Nanobody variants against a Moraxellaceae CPCC domain protein

The target is the cysteine-rich CPCC domain-containing protein from Moraxellaceae: MHNNMLHTCRICGYFDETIFPWGDDGKTPTFEICPCCNVEFGYEDIQISSIVKYREKWMNSEKFNSSEKYLKQLDNISSQYFM

The starting nanobody, numbered sequentially along the chain, is: EVQLVESGGGLVQPGGSLRLSCAASGFKLRLFYMSWVRQAPGKGLEWIGRIKLSGSTDYNPSLKSLVTISRDNSKNTLYLQMNSLRAEDTATYYCARNRRTDTKDPEEELLYLDYWGQGTTVTVSS

Computed backbone of the complex, before any changes:
Amino acid sequence: MHNNMLHTCRICGYFDETIFPWGDDGKTPTFEICPCCNVEFGYEDIQISSIVKYREKWMNSEKFNSSEKYLKQLDNISSQYFM
Amino acid sequence: EVQLVESGGGLVQPGGSLRLSCAASGFKLRLFYMSWVRQAPGKGLEWIGRIKLSGSTDYNPSLKSLVTISRDNSKNTLYLQMNSLRAEDTATYYCARNRRTDTKDPEEELLYLDYWGQGTTVTVSS
């Protein structure tokens, strides 16, 4: 469970064992770009208010609404990033 | 502005089936976990289950075989299907908006329900 969180975009829930959005400690941003929602790790995914705003933008995007898989992957996100 | 209005309650015979509806306004249902809760006369609140953003569901283990939770995001409406109803299922049924949690413990889930409907009463009696 903890390991999956370390590999998961805080915005869109994209999961891949090869990414570490916030390092192996969850505190150190990698500044890489999420291949799903295009957020840069370490900028708009730091503060909860920014996370919520970016996710709202993502969820209104044409890409998000093109497939059910993007809605389903939101369940991968830790509850701490929905406040 | 956030409102939840349950409907579909009433009198049903033992062994019968009933589908309850919960119309949501003031927010998009697809963006939140949603729960059903019931309260039998003189009893405490009992969490029935929830539907997550993906559409997958978690149920109170004691009620899993009785109920099915679903939704129609285009109608902003949550549903509870109940089958094989018994007298002990007589209760007021509430829908509630669920703050996101990583657990599915029935007692803990009750603490994370921030907006509630007024309830619809189901009476199972012959």
């Amino acid at each position: 469970m903890h390991n999956n969180m370390l590999h998961t975009c805080r915005i869109c829930g994209y999961f891949d064992e090869t990414i570490f959005p916030w390092g192996d400690d969850g505190k150190t941003p990698t500044f890489e770009i999420c291949p799903c929602c295009n957020v840069e790790f370490g900028y708009e995914d730091i503060q909860i208010s920014s996370i919520v705003k970016y996710r709202e933008k993502w969820m209104n995007s044409e890409k998000f609404n093109s497939s059910e898989k993007y809605l389903k992957q939101l369940d991968n996100i830790s509850s701490q990033y929905f406040m | 502005e956030v409102q939840l209005v349950e409907s579909g309650g009433g009198l049903v015979q033992p062994g019968g089936s009933l589908r309850l509806s919960c119309a949501a306004s003031g927010f998009k249902l697809r963006l939140f976990y949603m729960s059903w809760v019931r309260q039998a006369p003189g009893k405490g609140l009992e969490w029935i289950g929830r539907i997550k953003l993906s559409g997958s569901t978690d149920y109170n283990p004691s009620l899993k075989s009785l109920v099915t939770i679903s939704r129609d995001n285009s109608k902003n409406t949550l549903y509870l299907q109940m089958n094989s109803l018994r007298a002990e299922d007589t209760a007021t049924y509430y829908c509630a908006r669920n703050r996101r949690t990583d657990t599915k413990d029935p007692e803990e889930e009750l603490l994370y329900l921030d907006y509630w409907g007024q309830g619809t009463t189901v009476t199972v009696s012959s």

All structures, and all verdicts on whether an edit helps, hurts or maintains binding, are computed rather than measured.

Trial 1 makes Arg100Phe and Thr101Val in the nanobody's CDR3, and predicted affinity decreases. Arg100 hydrogen-bonds to the backbone of target Leu74, Asp75 and Ile77 and lies against Ser79 and Phe82, while binder Thr101 only grazes Ser79. The variant cannot be placed reliably. A phenyl ring cannot donate those bonds, which is the likelier problem.

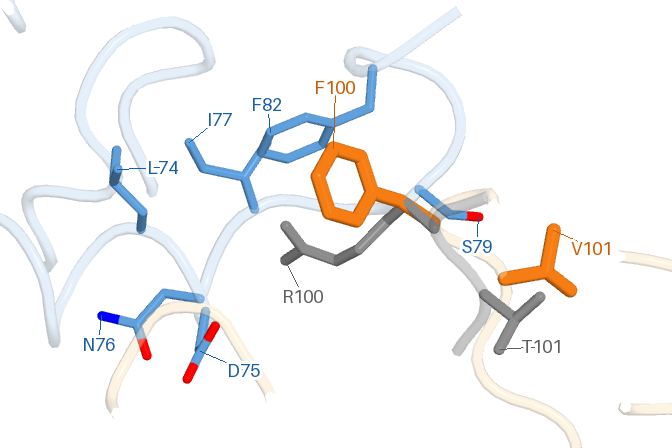
Arg100Phe and Thr101Val laid onto the earlier pose, with old side chains gray, new ones orange, and target residues including Leu74, Asp75 and Ile77 blue. Each close-up shows one of several predicted models, with close polar atoms joined by dashes; the text follows the consensus of the predictions, so the two can differ.

Trial 2 combines Arg30Glu in CDR1 with Arg100Val and ranks worse than the start. Arg30 only skims target Met59, Phe64, Asn65 and Leu71. No dependable pose emerges, but valine is short and nonpolar, so losing Arg100's hydrogen bonds is again a plausible cause.

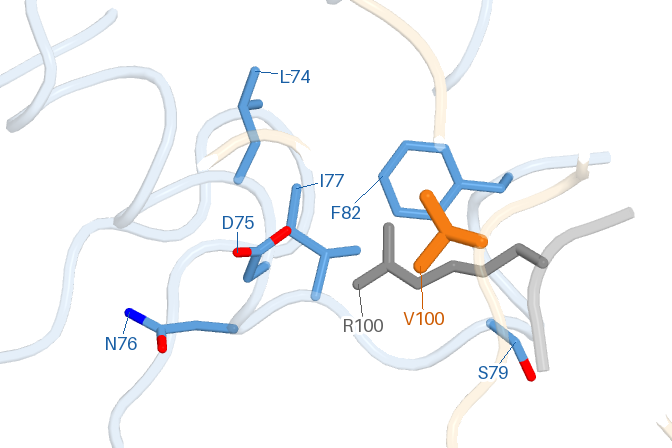
Arg100Val beside target Leu74, Asp75, Ile77, Ser79 and Phe82.

Trial 3, Glu109Leu in CDR3, comes out ahead in the prediction and becomes the running best. Neither side chain makes lasting contact with the target, although binder Ser54 now rests against target Asp75. Removing the charge may act indirectly through the loop, but the contacts leave the cause open.

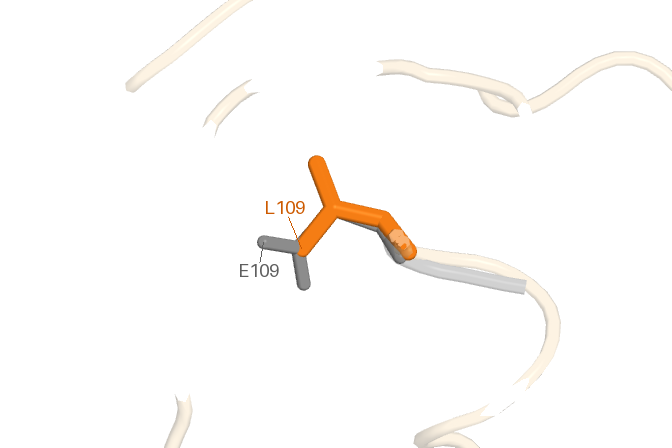
Glu109Leu, with no target residue close enough to draw.

Trial 4 pairs Tyr33Arg in CDR1 with Leu53His in CDR2, and predicted affinity decreases sharply. In the running best, Tyr33 hydrogen-bonds to target Asp75, while Leu53 sits against target Leu74 and bonds to Asp75 through its backbone. The variant's placement is uncertain. Arginine could in principle pair with aspartate, but its length may not fit, and histidine is a polar replacement at a hydrophobic contact.

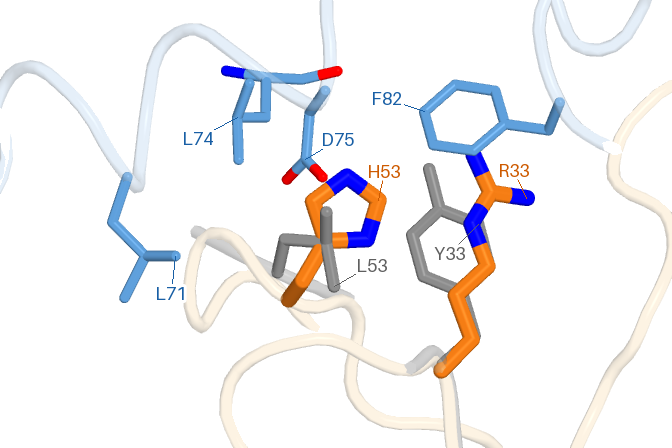
Tyr33Arg and Leu53His laid onto the earlier pose, near target Leu71, Leu74, Asp75 and Phe82.

Trial 5 tries Tyr33Arg with Leu53Asp and ranks far worse than the running best. The same contacts are at stake, and again there is no trustworthy pose. A carboxylate probably sits badly beside target Leu74 and Asp75, though the arginine common to both trials could also be responsible.

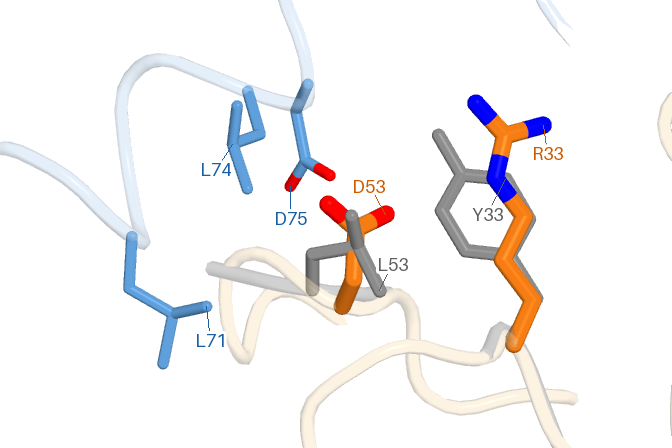
Tyr33Arg and Leu53Asp laid onto the earlier pose, near target Leu71, Leu74 and Asp75.

Trial 6 introduces Leu29Phe in CDR1 and Lys104Thr in CDR3, and predicted affinity increases greatly. Both edits carry forward. Neither position steadily touches the target before or after, yet binder Lys52 and Leu53 now press against target Asp75 in place of Ser54, and binder Asp102 gains a hydrogen bond to target Ser78. The loops may be settling differently, with neither edit separately creditable.

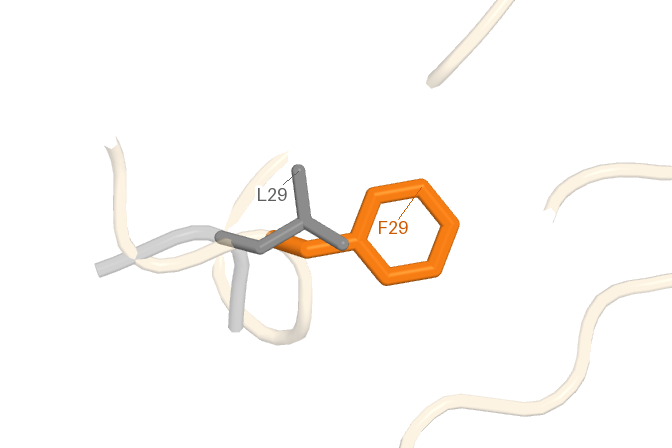
Leu29Phe, with no target residue near enough to show.

Trial 7, Arg30Trp with Leu53Tyr, is predicted to destabilize the complex severely. Trp30 gains packing against target Met59 and Phe64. Tyr53 still meets target Leu71 and Leu74 but gives up leucine's packing and backbone bond to Asp75. Binder Ser54 also loses its hydrogen bonds to Asp75, and binder Asp102 its bond to target Ser78. The added bulk seems to buy hydrophobic contact at the expense of the polar network.

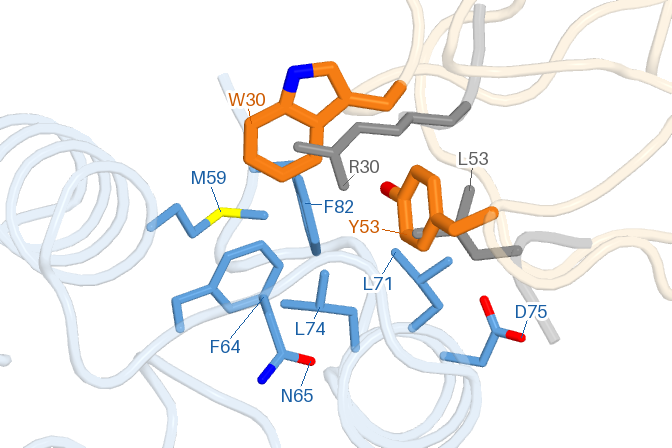
Arg30Trp and Leu53Tyr with target Met59, Phe64, Leu71, Leu74 and Asp75.

Trial 8 makes Tyr33Trp and Arg100Asn and comes out far behind in the prediction. Trp33 keeps a hydrogen bond to target Asp75. Asn100 still touches target Ser79 and Phe82 but makes none of arginine's backbone bonds, and binder Asp102 loses its bonds to target Ser78 and Ser79. This suggests that position 100 needs reach as well as polarity, although the tryptophan may contribute.

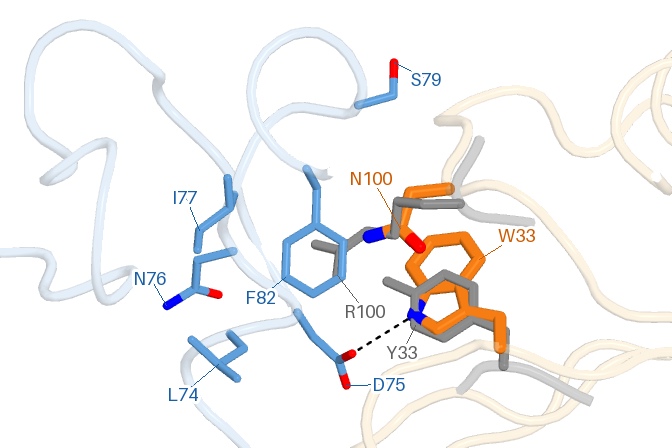
Tyr33Trp and Arg100Asn among target Leu74, Asp75, Ile77, Ser79 and Phe82.

With Arg30His and Thr101Leu, trial 9 ranks worse. Both positions stay peripheral, His30 brushing target Ser66 and Leu71, and Leu101 brushing target Ser79. Elsewhere, binder Tyr33 and Arg100 lose their hydrogen bonds to target Asp75, which may account for the decline.

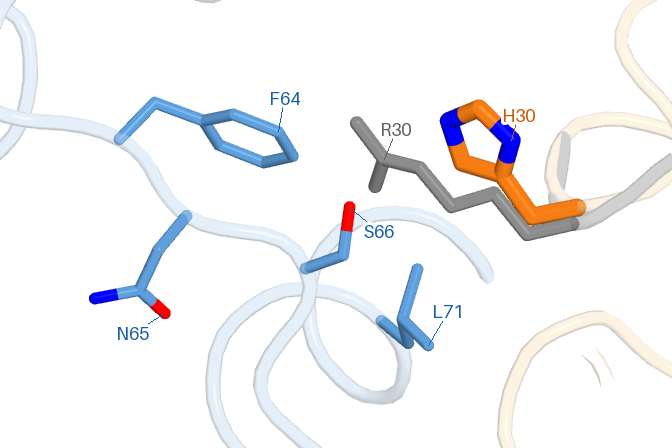
Arg30His near target Phe64, Asn65, Ser66 and Leu71.

In trial 10, Tyr33Phe and the CDR2 edit Lys52Gly bring a large decrease in predicted affinity. Phenylalanine lacks the hydroxyl that bonds to target Asp75, and glycine removes a side chain lying against that same residue. With no reliable structure for the variant, a weakened hold on Asp75 remains an inference.

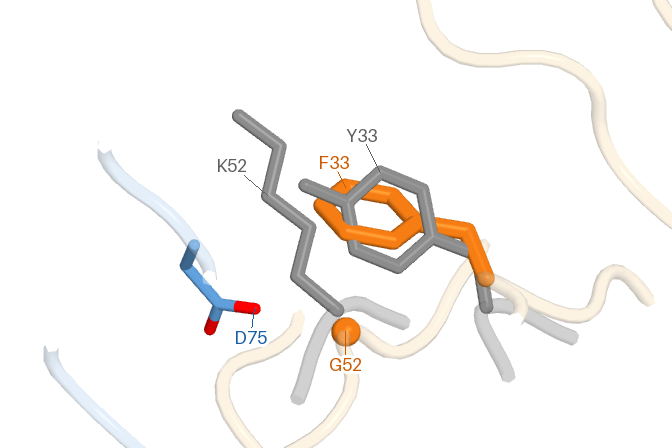
Tyr33Phe and Lys52Gly beside target Asp75.

Trial 11 makes Lys28Arg and Tyr33His, both in CDR1, and is predicted to stabilize the complex substantially, becoming the running best. Where Lys28 has no lasting contact, Arg28 forms a salt bridge with Glu56 on a target helix. His33 preserves the hydrogen bond to target Asp75, though binder Arg100 loses its bond to that residue's backbone. The salt bridge is an appealing explanation, but the edits arrive together.

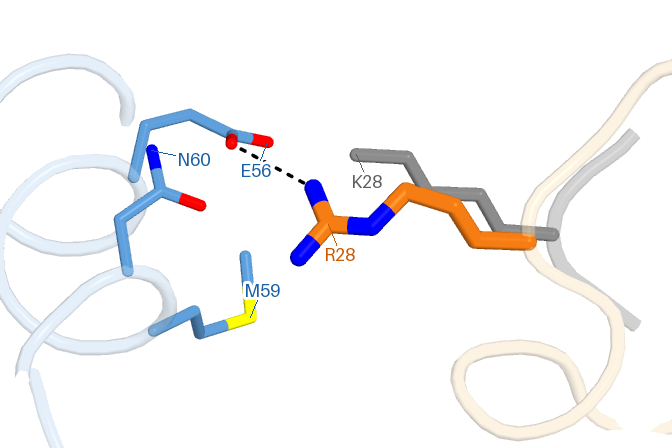
Lys28Arg with target Glu56, Met59 and Asn60.

Trial 12 combines Arg30His with Lys52Gln and ranks far worse. In the running best, Arg30 hydrogen-bonds to target Asn65 and Lys52 lies against target Asp75. The variant docks differently, with His30 just reaching target Thr18 and Gln52 out of steady contact. Either lost contact might help to orient the nanobody.

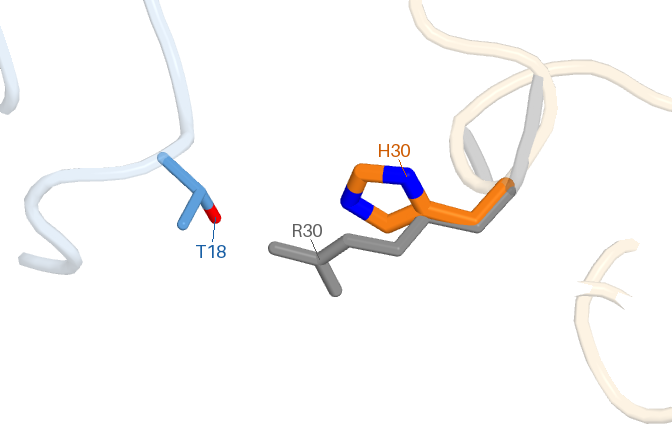
Arg30His near target Thr18, with the old binder laid onto the new pose.

For trial 13, Leu31Val and His33Asn in CDR1, predicted affinity decreases steeply. Leu31 normally nestles against target Met59 and Phe64, while His33 bonds to target Asp75. Both replacements are shorter and may fail to reach these partners, though the pose is too uncertain to confirm it.

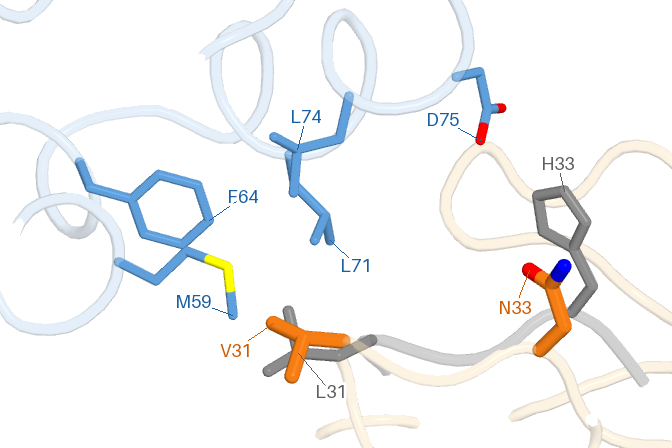
Leu31Val and His33Asn with target Met59, Phe64, Leu71, Leu74 and Asp75.

Trial 14 tests Lys52Val alone, and it comes out far behind in the prediction. Valine still contacts target Asp75, and the only loss is binder Asp102's packing against target Ser79, so the contacts explain little. Lysine's positive charge may matter beside the aspartate, which would also fit the glycine and glutamine variants.

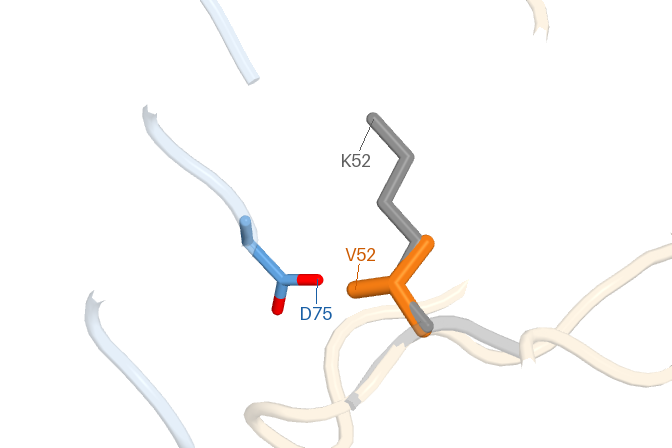
Lys52Val beside target Asp75.

Trial 15 pairs His33Tyr with Asp102Gln in CDR3 and is predicted to destabilize the complex greatly. Asp102 hydrogen-bonds to both the backbone and side chain of target Ser79, whereas Gln102 merely brushes that loop. Tyr33 now hardly reaches target Asp75, although binder Arg100 regains its backbone bond there. Since tyrosine serves in earlier running bests, suspicion leans toward the glutamine.

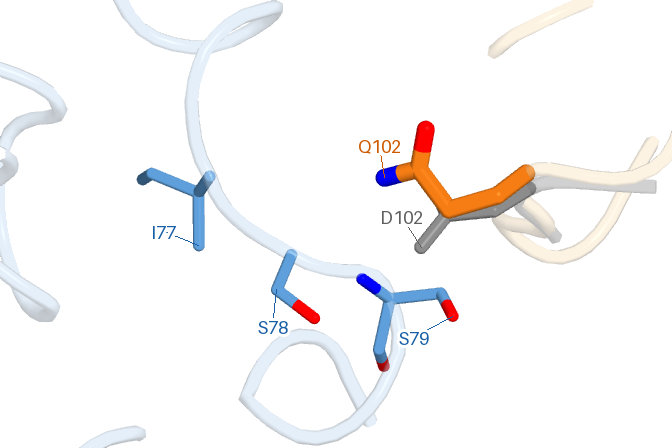
Asp102Gln beside target Ile77, Ser78 and Ser79.

Trial 16, Arg100His with Asp102Gln, ranks far worse. His100 bonds to the backbone of target Asp75 and Ile77 but lacks arginine's bond to Leu74 and contact with Ser79. Gln102 bonds to the backbone of target Ile77 instead of Ser79. The new bonds apparently do not compensate for releasing Leu74 and Ser79.

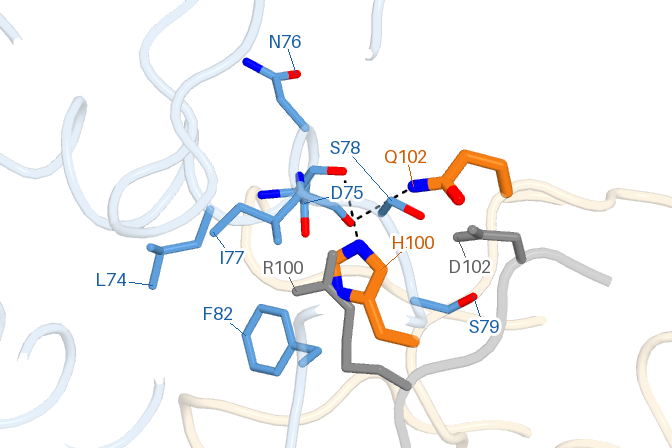
Arg100His and Asp102Gln with target Leu74, Asp75, Ile77, Ser79 and Phe82.

The best design overall comes from trial 11 and ranks far better than the start in the prediction. It carries Lys28Arg, Leu29Phe, Tyr33His, Lys104Thr and Glu109Leu: EVQLVESGGGLVQPGGSLRLSCAASGFRFRLFHMSWVRQAPGKGLEWIGRIKLSGSTDYNPSLKSLVTISRDNSKNTLYLQMNSLRAEDTATYYCARNRRTDTTDPEELLLYLDYWGQGTTVTVSS

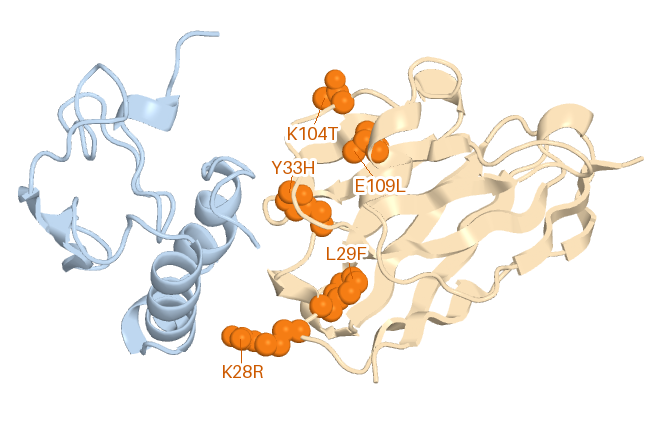
The whole final complex, with the target pale blue, the binder pale orange and side chains that differ from the start as orange spheres.

The predictions favor a binder that surrounds target Asp75, with a hydrogen-bonding ring at position 33 (histidine in the best design), lysine at 52, and hydrogen bonds from Ser54 and the backbone of Leu53. The adjoining target stretch suits arginine at binder position 100, donating bonds to the Leu74 and Ile77 backbone, and aspartate at 102, accepting them from Ser79. Binder leucines cover the hydrophobic patches, Leu31 on target Met59 and Phe64, and Leu53 on target Leu71 and Leu74. Arginines at binder positions 28 and 30 reach target Glu56 and Asn65, while binder Phe29, Thr104 and Leu109 accompany predicted gains without steady contact.

The predictions disfavor removing Lys52. On the evidence of paired edits, they also disfavor replacing Arg30, Arg100 or Asp102, shortening Leu31, or putting a polar or bulky residue at 53, and they do not reward extra packing that costs the hydrogen bonds to target Asp75.